# Case Study: A Nanobody against a CheY-Family Response Regulator

The target is a chemotaxis signal relay system CheY family response regulator from Gammaproteobacteria; the sequence shown may be one domain of it.

Target sequence: MKKRILLVEDNLATQSQLIEILQALGYSPATANDGLGGLNLALNKRFDLIITDHKMPLMDGLVLARNLREDSFYKNVPIVLLTTDDYSLVAARAEKLNINTVLAKPLNKGDLAAALNDYAEQDIA

Starting nanobody: QVQLQESGGGLVQAGGSLRLSCAGSGRTSDISLMAWFRQAPGKEREFVSSIMLKNGTPVYRDSVKGRFTIARDNAANAVYLQMNSLKPEDTAVYYCAATDRETGSYYWGQGTQVTVSS

This is the structural model for those sequences.
């Protein structure tokens, strides 16, 4: 079963790198360039995993996650937050929003693959 | 294809209230979500509140929760932001935004100035 992934990232070079990593792992993600665009796609299509940048213009990743958690479909959909901030500064807010994984930028392929492994095992049947 | 018109901004004393309105016109049948953003001098535009037009579910930035209330009027394709207990740090240009369900595009209003004096 192929997981539908939404990738929300405002930096186009970073977005391209993350797309390449996800494709190498067998995924074809949908993309958005900001939190409002990401929210729009998520609410009008359905995704099995959300990967979002933390700091973005307009709507940041924590606000995006809060909007998603108000939708019954996204109550328990895994969210991965990518941040350049100190983990301790975001951890409590991430936990309250059921954000399953917080990864430090810049990412390498191994970090993202490891984080995705938990969700792949949940959905592999 | 969608035009948004904000109104209701102005000058108010700290602790006061204002009610912003945003009316949509044009091809509004495909709008799925409407939102308010704000931009203070020298700062980036930031999210304030959103509402899904389908079910009326609101979301608020933490700093305005309990003070601001977003409401919708689907017949008018409009949203309102009731702003109570205003603080000087709420001073900003407030922008309305709307998202198109089918294309993923979104539209911005022109902005309305809110100034809260201490």

Residues are numbered sequentially along each chain shown, not by an antibody scheme. The structures are computed models, and every effect reported here rests on an interface score from a structure prediction model, not on a laboratory measurement.

## 1. L to I at position 33 and Y to W at position 106

The first design changed two binder residues: L33 in CDR1, the first binding loop, and Y106 in CDR3, the third. Predicted target affinity versus the starting design: much lower. The starting design remained the working design.

Before the change, the binder's L33 rested against the target's L39, while Y106 hydrogen-bonded to D34 and lay against D34 and L36. The model of the new design was too uncertain for its contacts to be read. Tryptophan's greater bulk may have suited the tyrosine's place poorly, but the two mutations were made together and their effects cannot be separated.

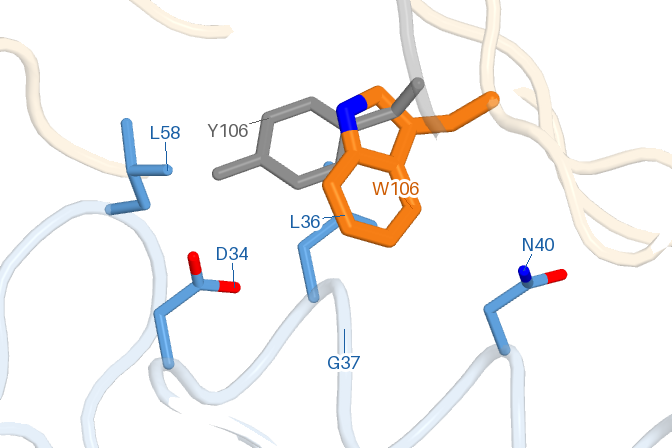
Close-up of Y to W at position 106, with target residues D34, L36, G37, N40 and L58; the old side chain is gray, the new one orange and the target's residues blue. These views use one predicted model apiece and draw its polar contacts as dashes; the text counts only contacts that most of the models share.

## 2. S to D at position 50

This mutation fell in CDR2, the second binding loop. Its predicted effect on binding to the target was upward, and large. D50 was carried forward into the working design.

S50 had hydrogen-bonded to the target's N67, and D50 kept that bond. Nearby, the side chain of the binder's N55 gained a hydrogen bond to the backbone of E70. A likely reason for the gain is that aspartate, longer than serine and still able to hydrogen-bond, was better suited to polar N67.

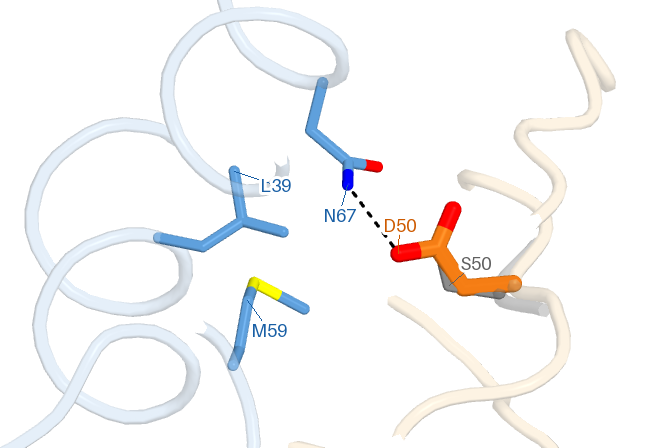
Close-up of S to D at position 50, with target residues L39, M59 and N67.

## 3. T to F at position 99 and R to Y at position 101

Both mutations lay in CDR3. Together they were predicted to weaken binding to the target severely, and the working design stayed as it was.

T99 had sat against the target's L36 and N40; F99 only grazed them. Y101 still lay against N44, as R101 had, and its backbone hydrogen-bonded there. The bond from N55 to the backbone of E70 disappeared. Phenylalanine may have been too large for the space threonine had filled, though the pairing leaves each mutation's share unknown.

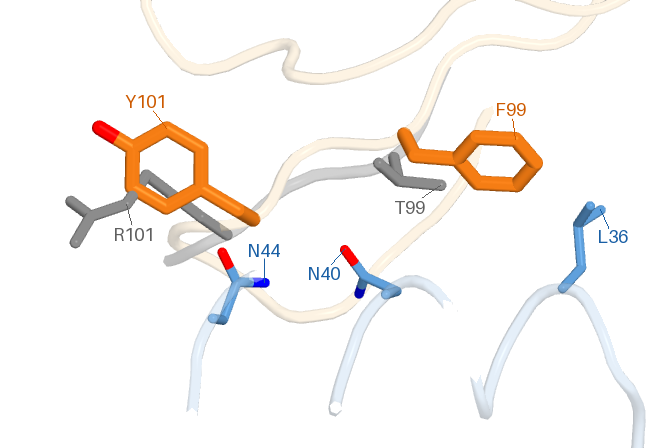
Close-up of T to F at position 99 and R to Y at position 101, with target residues L36, N40 and N44.

## 4. Y to L at position 106

Here the CDR3 tyrosine was changed alone. The binder with L106 was expected to bind the target less avidly than the working design, a plain loss rather than a severe one. Y106 was kept.

In the working design, Y106 hydrogen-bonded to the target's D34 and rested against L36 and L58. L106 kept only the contact with L36. Hydrogen bonds from the binder's S32 to N40 and from N55 to the backbone of E70 were also lost. The probable cause is that leucine, being nonpolar, could not replace tyrosine's hydrogen bond to D34.

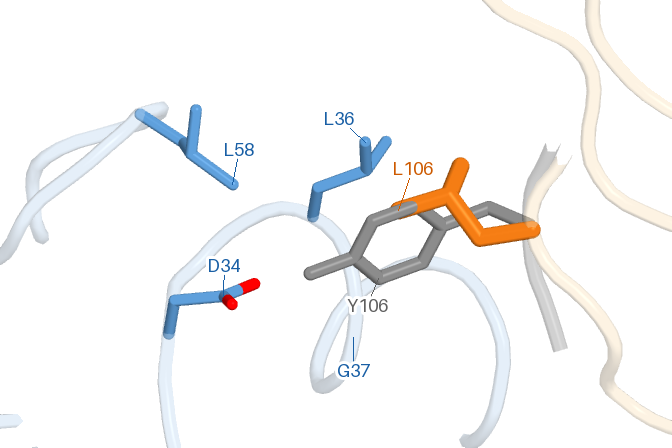
Close-up of Y to L at position 106, with target residues D34, L36, G37 and L58.

## 5. L to Y at position 33

This mutation returned to CDR1. According to the prediction, it made the binder much worse at holding the target, so L33 stayed.

L33 had touched the target's L39 and L43. Y33 touched L36 and L39 instead, and the binder's M52 picked up L39. Against this, S32 lost its hydrogen bond to N40, T99 its contact with L36, and R101 its contact with N44. Tyrosine is larger than leucine and carries a polar hydroxyl, which may have fitted poorly among the target's leucines.

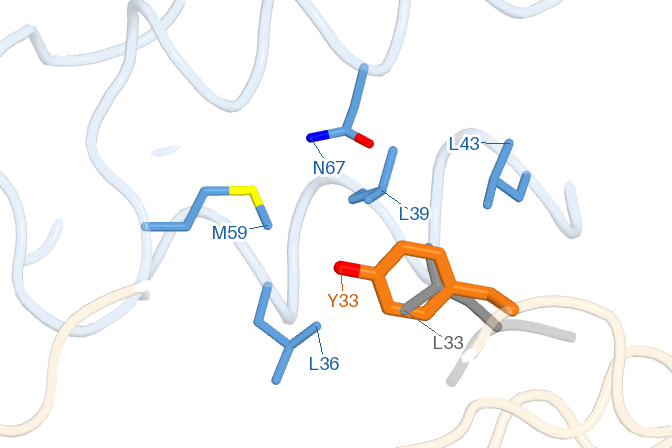
Close-up of L to Y at position 33, with target residues L36, L39, L43, M59 and N67.

## 6. G to D at position 56 and G to N at position 104

One glycine was in CDR2, the other in CDR3. Predicted target affinity versus the working design: higher, by a clear margin. Both mutations were carried forward.

Neither G56 nor D56 had a steady contact with the target. G104 had made a backbone hydrogen bond to N40, whereas N104 came only lightly near N40, L41 and N44. Elsewhere, R101 gained a backbone hydrogen bond to N44, and Y106 came to rest against G37. These contacts do not clearly explain the gain, nor do they show which mutation produced it.

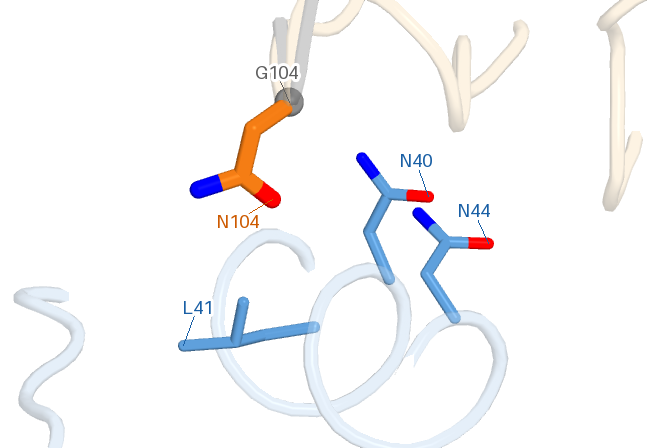
Close-up of G to N at position 104, with target residues N40, L41 and N44.

## 7. D to T at position 100

This was a single mutation in CDR3. The predicted change in binding to the target had no clear direction: the design came out about level with the working design, which kept D100.

The backbone of D100 had hydrogen-bonded to the target's N40; the backbone of T100 bonded to N44 instead. L33 gained a contact with L43, while S32 lost its bond to N40. Because position 100 met the target through its backbone, the identity of its side chain may have mattered little.

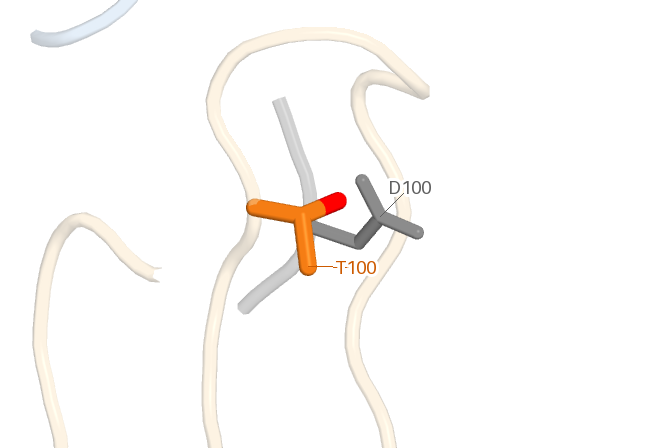
Close-up of D to T at position 100, where no target residue is close enough to be drawn.

## 8. R to W at position 101 and S to R at position 105

Two more CDR3 residues were changed together. The model had this pair strongly weakening binding to the target, and neither mutation was kept.

R101 had lain against the target's N44 and bonded to it through its backbone, and the backbone of S105 had bonded to N40. W101 and R105 were left with only slight contact with those same residues. Tryptophan's large, mostly nonpolar side chain may have been a poor match for polar N44, but the loss cannot be assigned to either position.

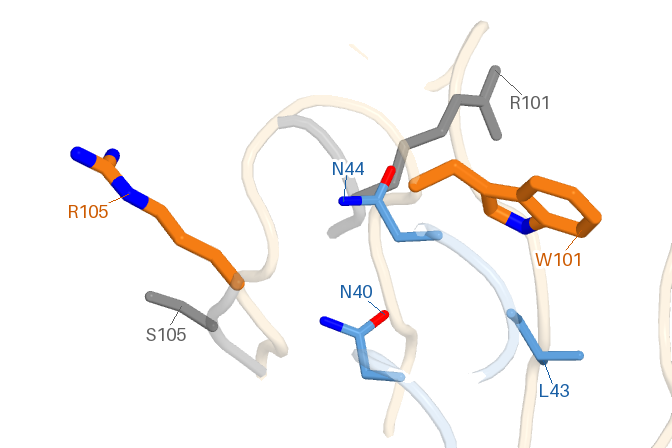
Close-up of R to W at position 101 and S to R at position 105, with target residues N40, L43 and N44.

## 9. L to F at position 33 and T to R at position 99

This design paired a CDR1 mutation with one in CDR3. It was expected to bind the target far less avidly than the working design, which therefore went on unchanged.

F33 kept the contact with the target's L39 and added L36. R99 still lay against N40 but lost both the hydrogen bond to N40 and the contact with L36 that T99 had made. The bond from S32 to N40 and the backbone bonds from R101 to N44 and S105 to N40 also went. A long, charged arginine may have been unwelcome beside nonpolar L36, though F33 could have contributed to the loss.

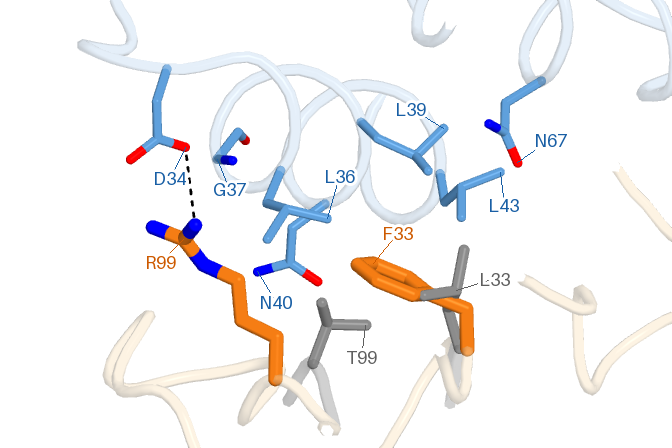
Close-up of L to F at position 33 and T to R at position 99, with target residues D34, L36, G37, L39, N40, L43 and N67.

## 10. L to I at position 33 and D to N at position 50

The mutations were in CDR1 and CDR2. According to the prediction, they made the binder better at holding the target, by a plain margin. I33 and N50 both entered the working design.

L33 had touched only L39 of the target; I33 touched L36, L39, N40 and L43. N50 kept the hydrogen bond to N67 that D50 had made. N104 gained a hydrogen bond to N40, and Y106 gained contact with L58 and a side-chain bond to the backbone of G37. There were losses too: R45 left L58, F47 lost its backbone bond to L58, and S105 lost its backbone bond to N40. Isoleucine, as nonpolar as leucine, plausibly suited the target's leucines, but the gain belongs to the pair.

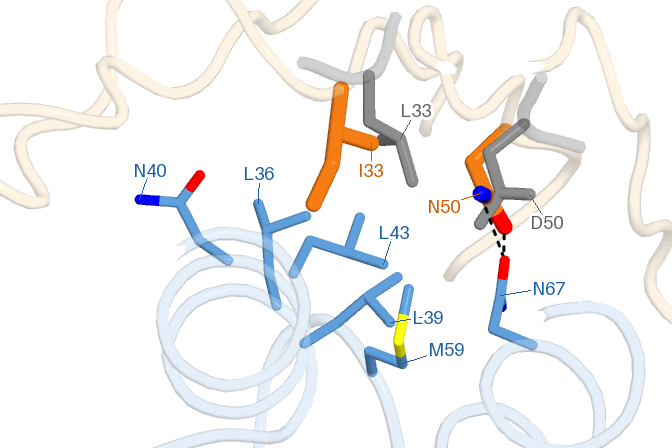
Close-up of L to I at position 33 and D to N at position 50, with target residues L36, L39, N40, L43, M59 and N67.

## 11. M to I at position 52 and T to D at position 99

This design changed one residue in CDR2 and one in CDR3. Predicted target affinity versus the working design: lower. M52 and T99 were retained.

M52 had reached the target's L39, L43 and N67; I52 kept only L43. T99 had rested against L36 and N40 and hydrogen-bonded to N40, while D99 made only slight contact with N40. Also lost were the bond from S32 to N40, the salt bridge from K54 to D71 and the backbone bond from D100 to N40. Isoleucine's shorter reach may explain the contacts lost at position 52, but not how much of the overall loss came from there.

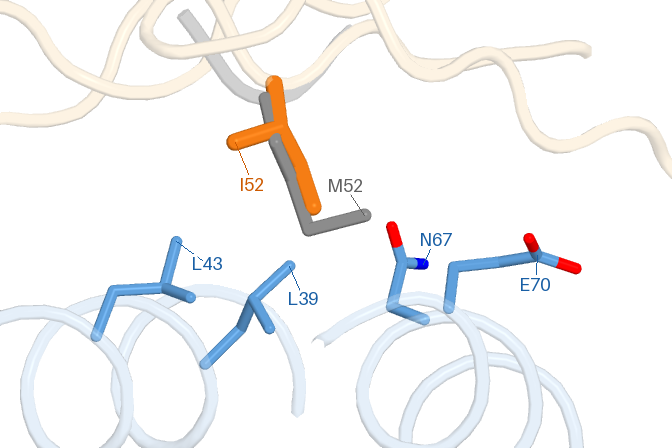
Close-up of M to I at position 52, with target residues L39, L43, N67 and E70.

## 12. K to T at position 54 and V to Y at position 59

Both mutations were in CDR2. The predicted effect on binding to the target was downward, and large. The working design was not altered.

K54 had formed a salt bridge with the target's D71; T54 had no steady contact. Y59 kept V59's contacts with R66 and N67 and added V63, yet this did not rescue the design. Threonine carries no charge to pair with D71, which probably contributed, although the effect of Y59 was not isolated.

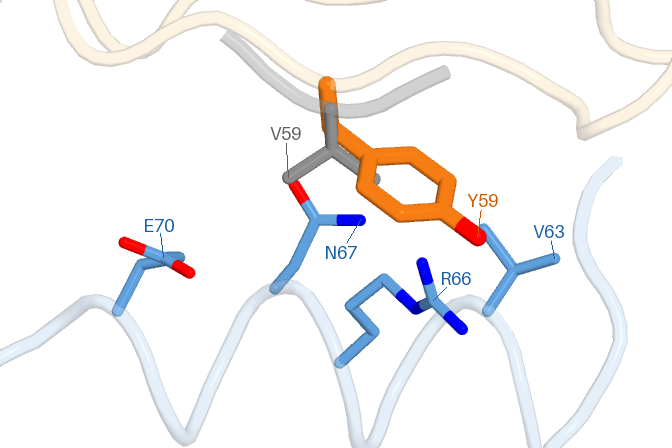
Close-up of V to Y at position 59, with target residues V63, R66, N67 and E70.

## 13. V to N at position 59 and N to H at position 104

This time a CDR2 mutation was joined to one in CDR3. The pair was predicted to weaken binding to the target greatly, and V59 and N104 remained.

V59 had rested against the target's R66 and N67, while N104 had hydrogen-bonded to N40 and touched L41. The new design's placement on the target was too uncertain to show what replaced those contacts. Asparagine lacks valine's nonpolar surface, which may have mattered, but H104 could equally have been responsible.

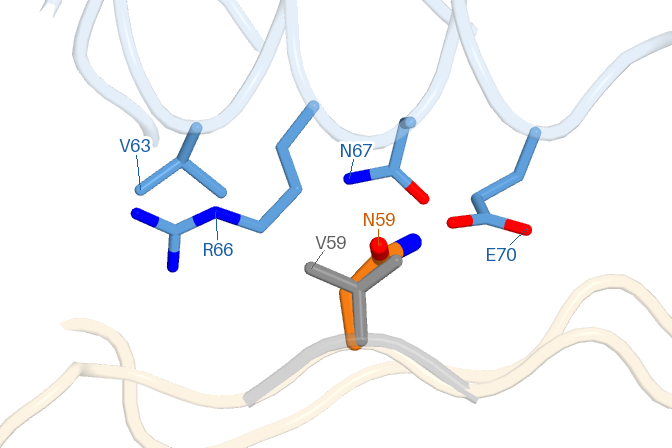
Close-up of V to N at position 59, with the variant laid onto the earlier design's pose and target residues V63, R66, N67 and E70.

## 14. N to Q at position 104

The same CDR3 position was now changed alone. The binder with Q104 was expected to bind the target about as avidly as the working design, which kept N104.

Q104 reproduced both of N104's contacts, the hydrogen bond to the target's N40 and the touch against L41. The likely reason is that asparagine and glutamine carry the same amide group and differ only in length.

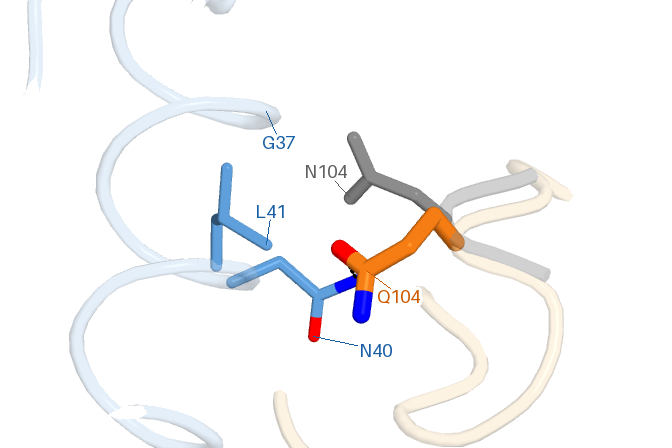
Close-up of N to Q at position 104, with target residues G37, N40 and L41.

## 15. I to N at position 33

This single mutation was in CDR1. According to the prediction, it made the binder much worse at holding the target, and I33 was kept.

I33 had lain against the target's L36, L39, N40 and L43. N33 hydrogen-bonded to D34 and touched only L36, in a model where the binder sat differently on the target. A polar side chain was probably a poor replacement for a nonpolar one facing several leucines.

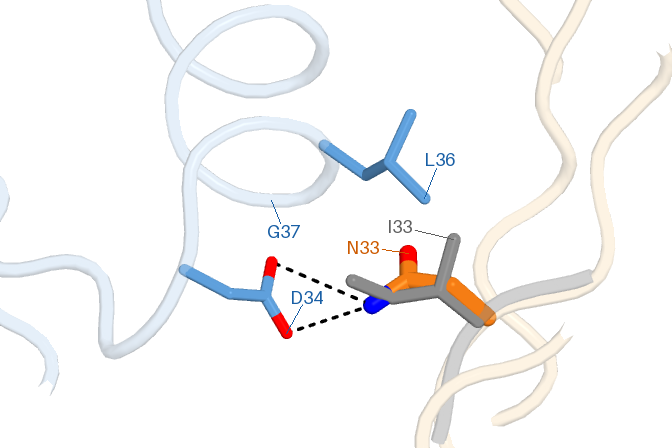
Close-up of I to N at position 33, with the old binder laid onto the new pose and target residues D34, L36 and G37.

## The final design

The best design overall was the working design formed in the tenth trial. It differs from the start by L to I at position 33, S to N at position 50, G to D at position 56 and G to N at position 104. It was predicted to bind far better than the starting design, with a confidently modelled interface.

Final nanobody: QVQLQESGGGLVQAGGSLRLSCAGSGRTSDISIMAWFRQAPGKEREFVSNIMLKNDTPVYRDSVKGRFTIARDNAANAVYLQMNSLKPEDTAVYYCAATDRETNSYYWGQGTQVTVSS

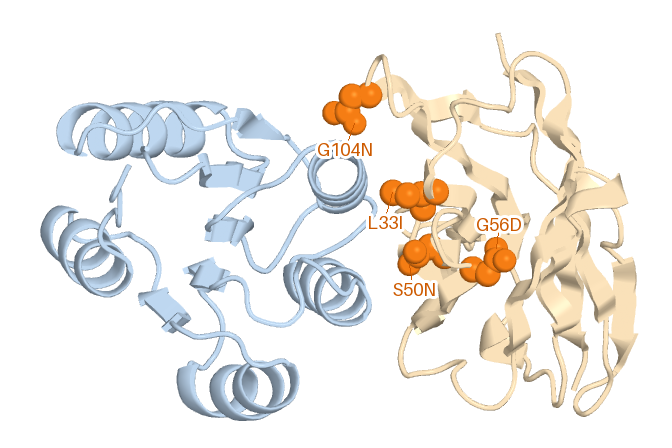
The whole final complex, with the target pale blue, the binder pale orange and the side chains that differ from the start shown as orange spheres.

## What this target wants from a binder

The predictions favor a nonpolar, aliphatic side chain at binder position 33, facing the target's L36, L39 and L43. Tyrosine and asparagine each cost heavily there on their own. Phenylalanine also appeared in a losing design, but beside another mutation. Isoleucine's advantage over leucine is less certain, since it was gained together with N50.

Position 50 should carry a polar side chain that can hydrogen-bond to N67. Aspartate alone clearly improved on serine; asparagine kept the bond, but its own contribution was not isolated.

At position 106, the predictions favor tyrosine, which combines a hydrogen bond to D34 with contacts along L36 and L58. Leucine alone was worse, and tryptophan failed in a pair. Threonine is the safest choice at position 99, against L36 and N40: phenylalanine, arginine and aspartate all appeared in losing designs, though never alone.

More tentatively, the predictions support M52 against L39 and L43, a positive charge at K54 for D71, V59 beside R66 and N67, and R101 near N44. Every change to these came in a losing pair, so none has been proved essential.

Position 104 accepts asparagine or glutamine, either of which can bond to N40, and position 100 tolerates threonine as well as aspartate. D56 belongs to the best design, but no contact explains its role.

Above all, the predictions advise against polar or oversized side chains facing the target's leucines, and against giving up the hydrogen bonds to D34 and N67.